A nanobody against a betaproteobacterial thioesterase domain

The starting design was a 115-residue nanobody that sat against the strands and adjoining loops of a thioesterase domain-containing protein from Betaproteobacteria. All structures and binding effects described here were predicted by computer, not measured.

Target sequence: MSGKPSKRALAQLLGRSRFMRAYGFQLVSADDDSCTISMPFRRALERPGGTVNGPALMAAADCAMWMAIKRHIGIEHDAVTAELNTAFLNAARRETVYCTARILKLGKRMIYGTAECHDRRGKLFTHHSVTYARI

Starting nanobody sequence: QVQLQESGGGLVQAGGSLRLSCAASGSPISDYMTTWYRQAPGKQREWVATMSRDGTGYYASSVEGRFTLSRDNAKNTVYLQMNSLKPEDTAVYYCNLFDPEKSYWGQGTQVTVSS

Structure prediction before any mutation:
């Protein structure tokens, strides 16, 4: 019994995750090694200067990576963030952010990938390297 | 269905230059974000550069100022111009095309920089 979780199953998991609710994450797509989520603009996420705050972009990256991992290892198996590195490249200004995570190495204990926050056209706001530990 | 072919790798002396190509077929390459990754032996695959759909390039700090992305829509190809190459740039370089619905990978091209 090893089918990968459906997009619907992943979206349901995302929707019941209370601590992510403030961000409004929505699952946009999921394939074998990647997932894209969206984060709508909300005033609570705005920093002074009219841009989406850095921690929100990092939360999107962590969430996208978490979804990609769940797609790959199954919803019933767990992993936790061990490291997240962020390069801030451009401001996101009162706009929907998309975040795409890709698994690059799936180890027995450690899972490594990247995530990028971007606009619909691919203007890059951030790039992240992300490591999870299976538990 | 989109297919990718990387090319342009090879052996070059430190300080030299190479131009990698990521040629797509089956769909316009400009419909995708194009990302270059590299993987050295015994290391994790790392991000090198990303071209947005509008053609703007973004670079990892380790390569910024030395590597440049460009795109030729008539040839359906994204290029990575690599200048001032260093031994630590030695790796297999992979091209990835992505839109929110699909992701495609090439097979990789080897770059070896000798002193």
């Amino acid at each position: 019994m090893s089918g990968k979780p459906s997009k619907r199953a992943l979206a349901q998991l995302l929707g019941r995750s209370r601590f992510m609710r403030a961000y409004g994450f929505q699952l946009v797509s999921a394939d074998d090694d990647s997932c894209t989520i969206s984060m709508p603009f909300r005033r609570a996420l705005e920093r002074p200067g009219g841009t989406v705050n850095g921690p929100a972009l990092m939360a999107a990256a962590d969430c996208a990576m978490w979804m990609a991992i769940k797609r790959h290892i199954g919803i019933e198996h767990d992993a936790v963030t061990a490291e997240l590195n962020t390069a801030f490249l451009n401001a996101a200004r009162r706009e929907t952010v998309y975040c795409t995570a890709r698994i690059l190495k799936l180890g027995k204990r450690m899972i490594y990938g990247t995530a990028e926050c971007h606009d619909r056209r691919g203007k890059l706001f951030t790039h992240h390297s992300v490591t999870y530990a299976r538990i | 269905q989109v297919q990718l072919q990387e090319s342009g790798g090879g052996l070059v002396q430190a300080g030299g230059s190479l131009r990698l190509s990521c040629a797509a077929s089956g769909s316009p390459i400009s419909d995708y974000m194009t990302t270059w990754y590299r993987q050295a032996p015994g290391k994790q695959r790392e991000w090198v550069a990303t071209m947005s759909r509008d053609g703007t390039g973004y670079y990892a700090s380790s390569v910024e100022g030395r590597f440049t992305l460009s795109r030729d829509n008539a040839k359906n190809t994204v290029y990575l111009q690599m200048n001032s190459l260093k031994p630590e740039d030695t790796a297999v370089y992979y091209c990835n095309l992505f839109d929110p619905e699909k992701s495609y990978w090439g097979q990789g091209t080897q770059v070896t920089v000798s002193s």

Residues are numbered sequentially along each chain, not by an antibody scheme. The binder's framework residues Tyr37, Gln44, Arg45 and Trp105 covered a target patch made of Arg102, Leu104, Tyr112 and Thr114. Its CDR1 and CDR2 loops met the target's loop around Arg121 and Gly122, while CDR3 reached across the strands to the target's Ser29, Thr100 and Arg102.

The first design put histidine in place of Thr50 in CDR2, for a large predicted gain. Threonine had hydrogen-bonded to the target's Glu116. Histidine bonded instead to the backbone of the target's Gly122 and still rested on its Leu124, so the ring probably helped to anchor that loop. The binder's Asp54 also gained a salt bridge to the target's Arg121, while its Tyr58 lost contact with the target's Leu89 and Asn90. This became the running best.

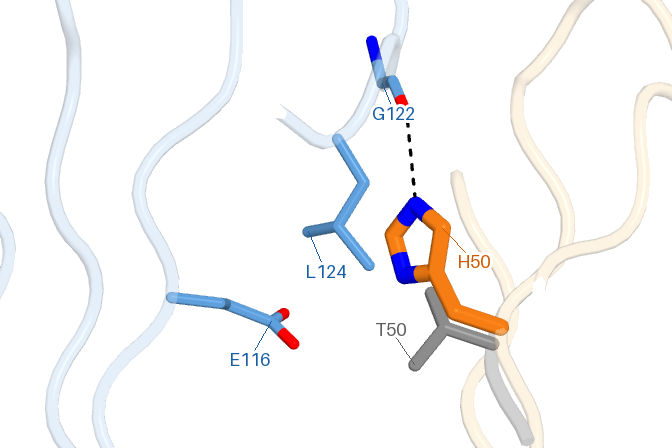
Histidine in place of Thr50 near the target's Glu116, Gly122 and Leu124, with the old side chain gray, the new one orange and target residues blue. In every panel, a dashed line is a polar contact in that particular model; the description keeps to bonds found in a majority of the models.

With lysine in place of His50 and leucine in place of Arg53, predicted affinity fell. Lysine kept the bond to the target's Gly122 and added a salt bridge to its Glu116, and leucine removed a positive charge beside its Arg121. Both looked favorable, but the binder's Asp54 lost its salt bridge and its Tyr37 lost some packing. Neither mutation could be blamed alone, and neither was kept.

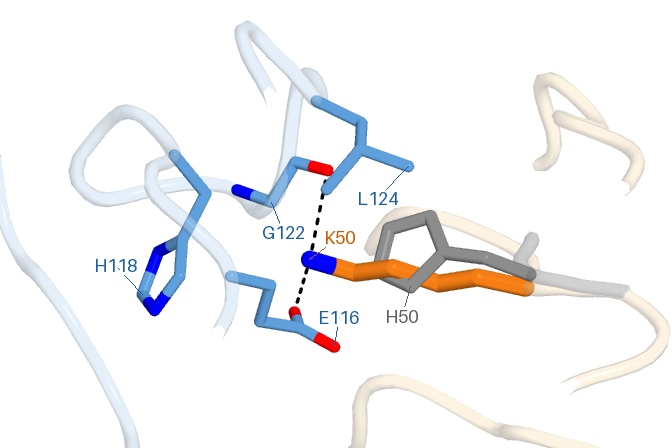
Lysine in place of His50, with the target's Glu116, His118, Gly122 and Leu124.

Arginine in place of Pro100 in CDR3 left predicted affinity about the same. The backbone hydrogen bond to the target's Ser29 survived, but contacts with its Thr36 and Tyr98 disappeared, and the new charge lay near its Arg120. The contacts did not explain why this cost so little. Proline stayed.

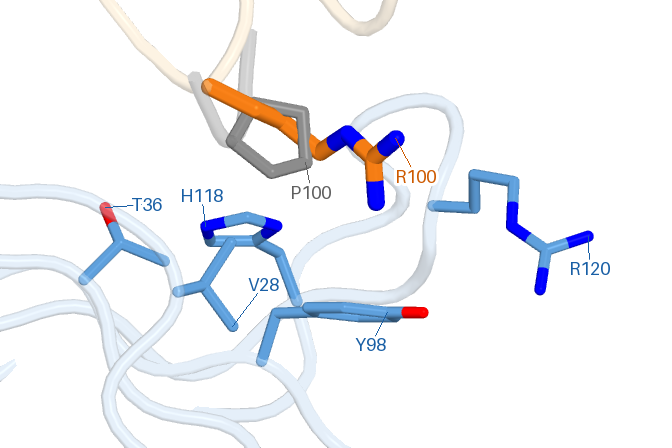
Arginine in place of Pro100, with the target's Thr36, Tyr98 and Arg120.

The next design combined tyrosine in place of Arg53 with threonine in place of Phe98, and predicted affinity was essentially unchanged. Tyrosine preserved the backbone bond and packing with the target's Arg121. In CDR3, threonine exchanged the ring's broad contact with the target's Thr100, Arg102, Glu116 and His118 for a hydrogen bond to Arg102. The running best stayed as it was.

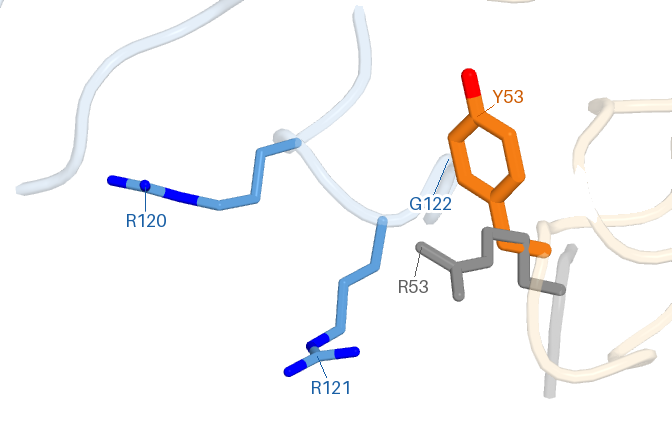
Tyrosine in place of Arg53, with the target's Arg120, Arg121 and Gly122.

Aspartate in place of Arg53 brought a large predicted loss. A negative charge might seem suited to the target's Arg121, but aspartate formed no salt bridge with it, and the binder's neighboring Asp54 lost its own. The backbone bond and packing remained. The carboxylate may have given up water without finding a partner, and the mutation was discarded.

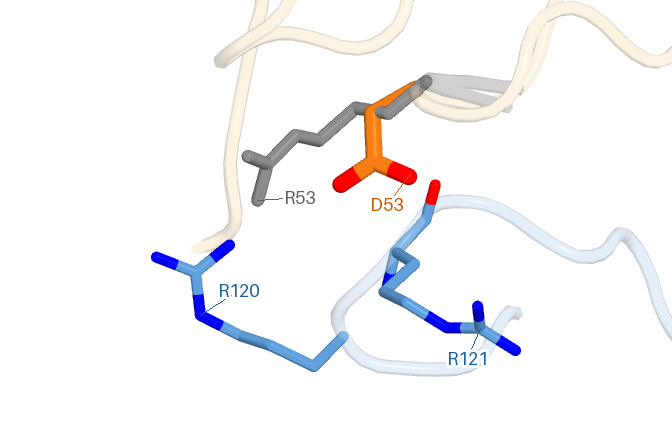
Aspartate in place of Arg53, with the target's Arg120 and Arg121.

Predicted affinity rose with phenylalanine in place of Met33 in CDR1. Methionine had touched the target's His118, Arg121 and Gly122, and the ring extended this contact to Arg120. A more rigid hydrophobic side chain may have settled better against the loop. The binder's Asp54 lost its salt bridge here too, so that bridge appeared dispensable. This design became the running best.

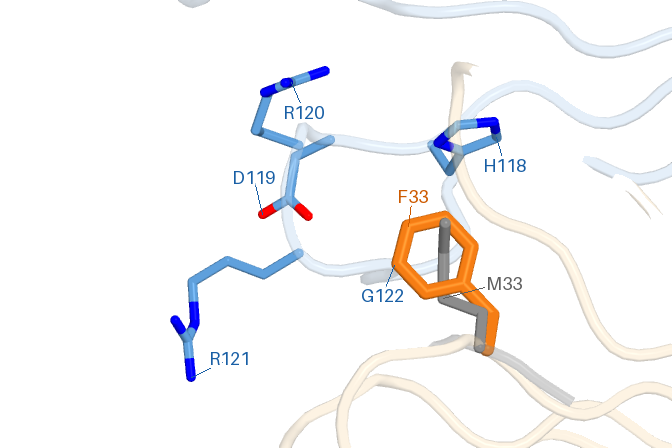
Phenylalanine in place of Met33, with the target's His118, Arg120, Arg121 and Gly122.

Tyrosine in place of Arg53, now alone and on the Phe33 design, made predicted affinity much lower. Its own bond and packing with the target's Arg121 matched arginine's. Elsewhere, the binder's Phe33, Phe98 and Pro100 lost contacts with the target's Arg120, Glu116 and Thr36, respectively. The ring may have disturbed the fit in this setting, and arginine was retained.

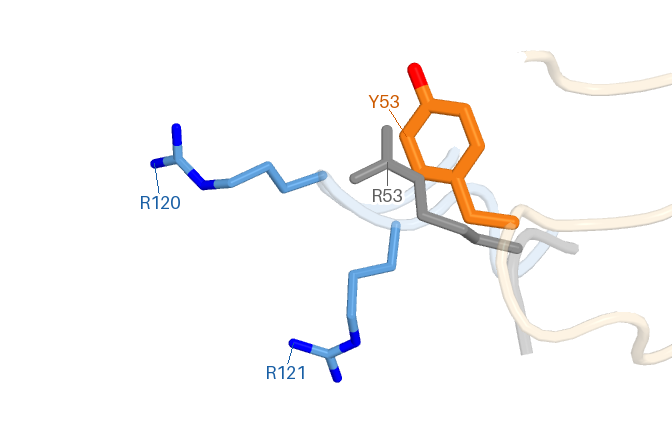
Tyrosine in place of Arg53, with the target's Arg120 and Arg121.

Threonine in place of Phe98, also alone, produced a large predicted loss and was rejected. It hydrogen-bonded to the target's Arg102 but no longer covered its Thr100 or Glu116, which suggested that the ring's breadth mattered here. Yet this mutation and Tyr53 together had been neutral when the binder carried Met33. The contacts did not resolve that difference, a warning that effects need not add up or transfer between designs.

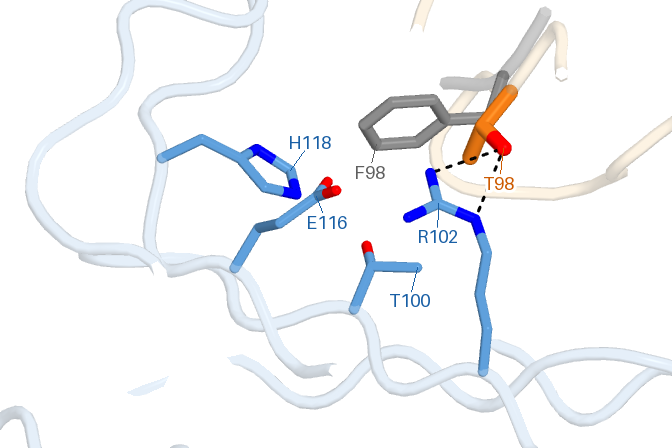
Threonine in place of Phe98, with the target's Thr100, Arg102 and Glu116.

Predicted affinity fell sharply with valine in place of Thr35 in CDR1 and glutamine in place of Tyr58 in CDR2. Binder position 35 only grazed the target with either side chain. Tyrosine had lain against the target's Lys123 and Leu124, whereas glutamine reached only Leu124. Losing that aromatic surface was a plausible cause, though an effect of valine could not be excluded. Both mutations were dropped.

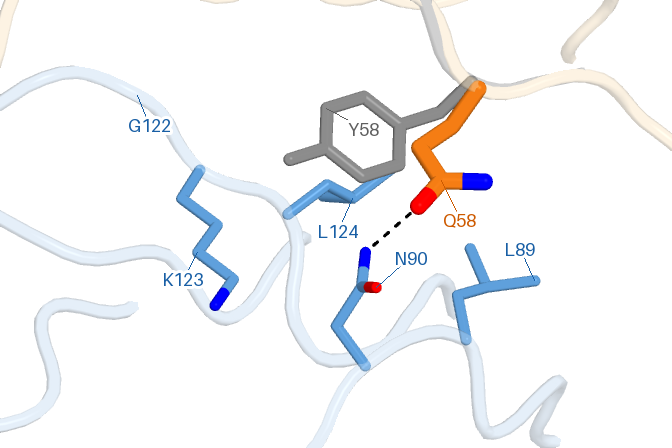
Glutamine in place of Tyr58, with the target's Gly122, Lys123 and Leu124.

Leucine in place of Arg53, together with valine in place of Pro100, gave a predicted gain. Leucine kept the backbone bond and packing with the target's Arg121 without the like charge. Valine retained proline's contact with the target's Tyr98 and backbone bond to its Ser29, and exchanged a bond to its Thr36 for packing against Val28 and Thr36. Charge relief and hydrophobic contact could each have helped, and both mutations entered the running best.

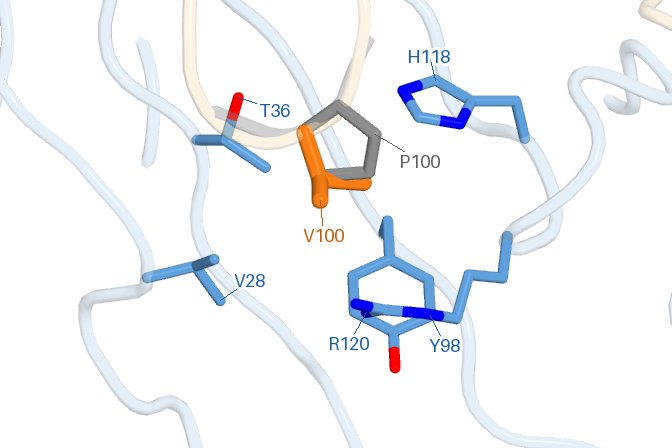
Valine in place of Pro100, with the target's Val28, Thr36 and Tyr98.

Isoleucine in place of Phe33 and alanine in place of Ser103 in CDR3 made no clear difference to predicted affinity. Isoleucine kept contact with the target's Arg121 and Gly122 but not its His118 and Arg120, which the binder's Phe98 and Val100 picked up. Alanine rested against the target's Asp33, which serine had only brushed. The pair was not adopted.

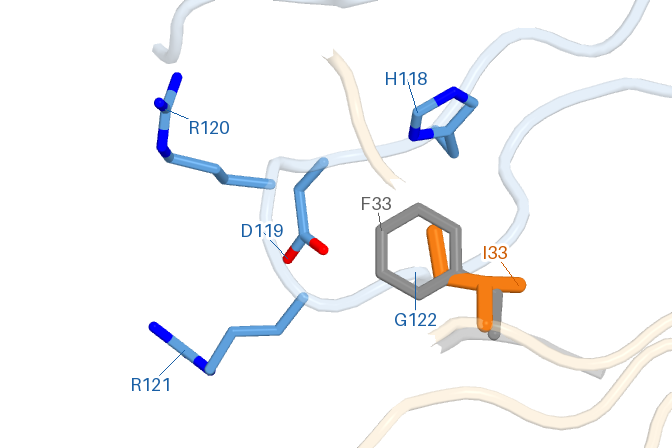
Isoleucine in place of Phe33, with the target's His118, Arg120, Arg121 and Gly122.

Predicted affinity was lower with histidine in place of Phe98. The new ring still lay on the target's Thr100 and Arg102, and it hydrogen-bonded to Arg102 and Glu116, but it lost phenylalanine's packing on Glu116. These charged residues can also bond to water, so the new bonds may have been worth less than the nonpolar cover they replaced. Phenylalanine stayed.

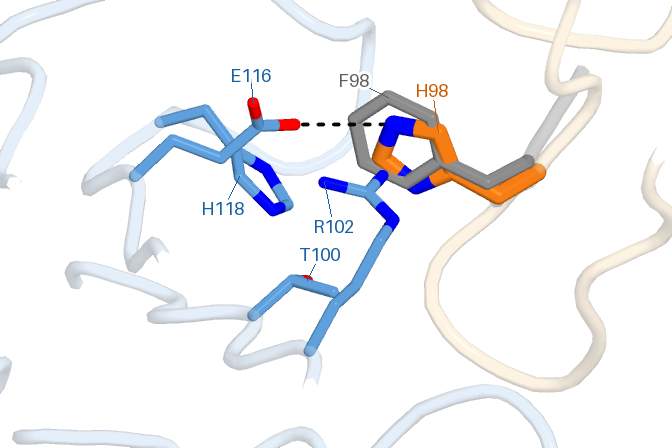
Histidine in place of Phe98, with the target's Thr100, Arg102 and Glu116.

Aspartate in place of Phe98 caused a large predicted loss and was set aside. The complex could not be modelled with confidence, so no new contacts could be assigned. The mutation removed the ring from the target's Thr100, Arg102 and Glu116, and it might have put a negative charge too close to Glu116.

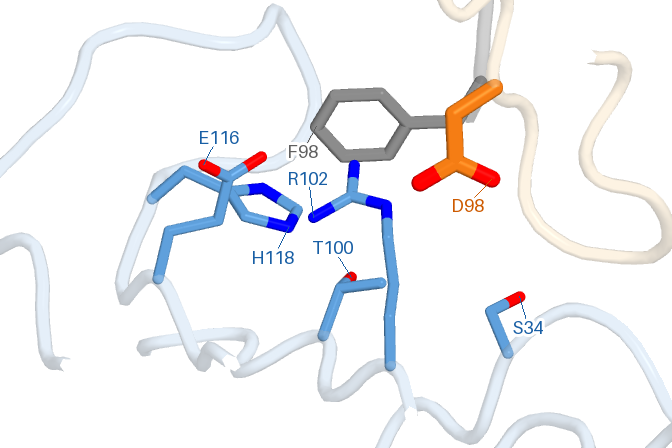
Aspartate in place of Phe98, laid onto the earlier design's pose, with the target's Thr100, Arg102 and Glu116.

With serine in place of Val100, predicted affinity fell steeply. The backbone bond to the target's Ser29 persisted, but packing against its Val28, Thr36 and Tyr98 vanished, and the binder's Tyr37 lost its hold on the target's Thr114. Serine probably offered too little nonpolar surface, something that proline, valine and even arginine's long stem could supply. Valine was kept.

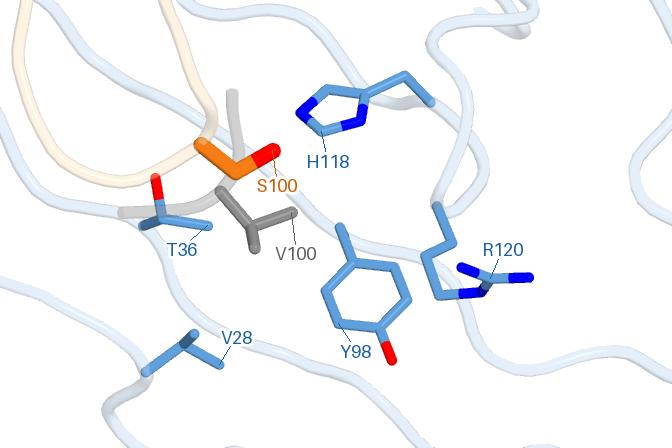
Serine in place of Val100, with the target's Val28, Thr36 and Tyr98.

Glycine in place of Leu53 led to a predicted loss. The backbone bond to the target's Arg121 remained, but no side chain was left to lie against it, and the binder's Phe33 lost contact with the target's His118 and Arg120. Lost packing and a more flexible CDR2 were both plausible causes. Leucine stayed.

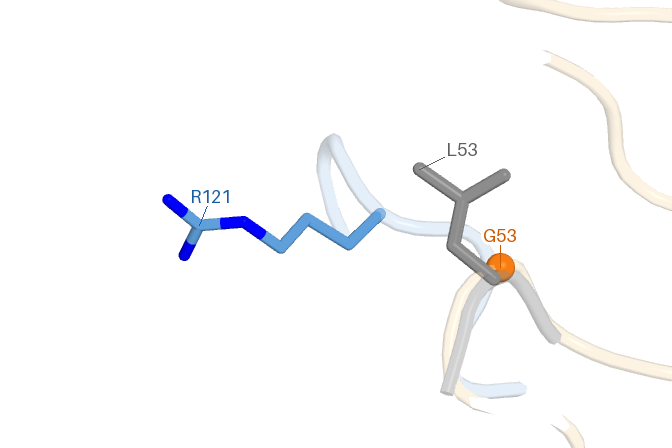
Glycine in place of Leu53, with the target's Arg121.

Predicted affinity held steady with glycine in place of Ser52 in CDR2. Serine had rested against the target's Gly122, while glycine only skimmed it and Arg121. No other contacts shifted, so this side chain seemed to contribute little. The running best was unchanged.

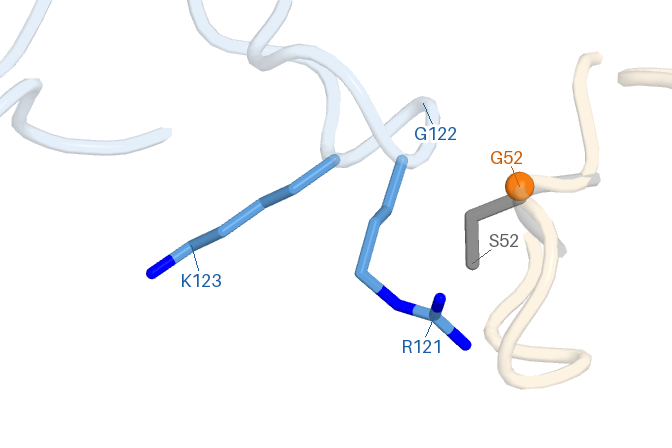
Glycine in place of Ser52, with the target's Arg121, Gly122 and Lys123.

Serine in place of His50 made predicted affinity much lower. It lost both the bond to the target's Gly122 and the packing on its Leu124, and it scarcely reached its Glu116. The binder's Tyr37 also let go of the target's Thr114. Like the original threonine, serine was apparently too short to bond to the loop, and histidine was retained.

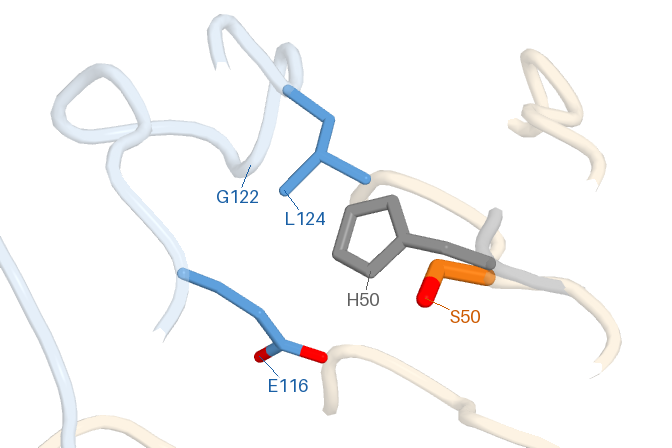
Serine in place of His50, with the target's Glu116, Gly122 and Leu124.

Isoleucine in place of Phe33, this time alone, left predicted affinity about level. It again touched the target's Arg121 and Gly122 while giving up His118 and Arg120, and the binder's Phe98 again took up contact with His118. An aromatic ring therefore seemed unnecessary at binder position 33, though isoleucine offered no advantage and was not carried forward.

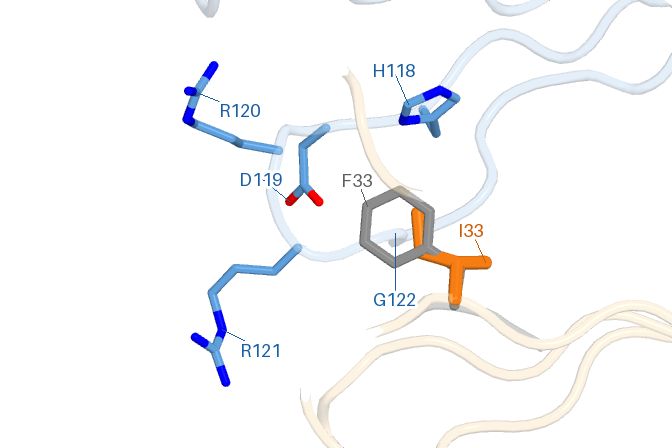
Isoleucine in place of Phe33, with the target's His118, Arg120, Arg121 and Gly122.

The best design overall carried phenylalanine in place of Met33, histidine in place of Thr50, leucine in place of Arg53 and valine in place of Pro100. Its predicted affinity was much higher than that of the starting design, and its interface was modelled with confidence.

Final nanobody sequence: QVQLQESGGGLVQAGGSLRLSCAASGSPISDYFTTWYRQAPGKQREWVAHMSLDGTGYYASSVEGRFTLSRDNAKNTVYLQMNSLKPEDTAVYYCNLFDVEKSYWGQGTQVTVSS

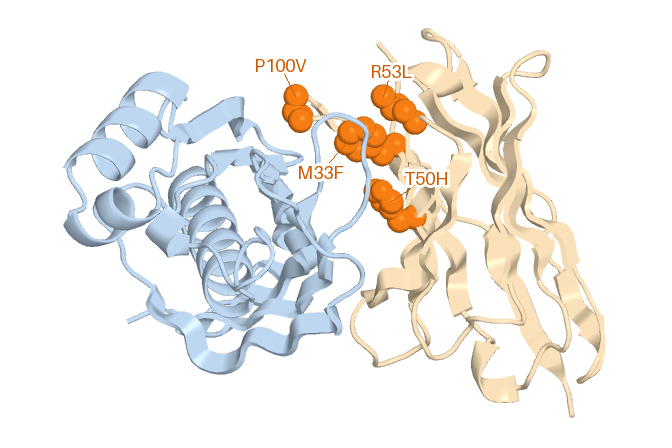
The whole final complex, with the target pale blue, the binder pale orange and the side chains that differ from the start shown as orange spheres.

Along the target's loop, the predictions favored histidine at binder position 50, reaching the backbone of Gly122 and resting on Leu124, and phenylalanine or isoleucine at position 33, against Arg121 and Gly122. Leucine suited binder position 53 beside the target's Arg121, although its gain came only in company with Val100. The binder's Tyr58 was probably worth keeping over the target's Lys123 and Leu124, while its Ser52 mattered little.

On the target's strands, the predictions favored phenylalanine at binder position 98, covering Thr100, Arg102 and Glu116, and a compact hydrophobic residue such as valine at binder position 100, against Val28, Thr36 and Tyr98. The framework contacts of the binder's Tyr37, Gln44, Arg45, Trp47 and Trp105 were present at both start and finish, but those residues were never varied.

In the binder, the predictions argued against short side chains at position 50, serine at 100, and aspartate or glycine at 53. Tyrosine at 53 and polar residues at 98 were also unfavorable as single mutations. Although this target surface was rich in charges, adding charges or hydrogen bonds did not reliably raise predicted affinity. The favored designs covered it with well-fitted, largely nonpolar side chains and kept their hydrogen bonds to the target's Ser29, Arg121 and Gly122.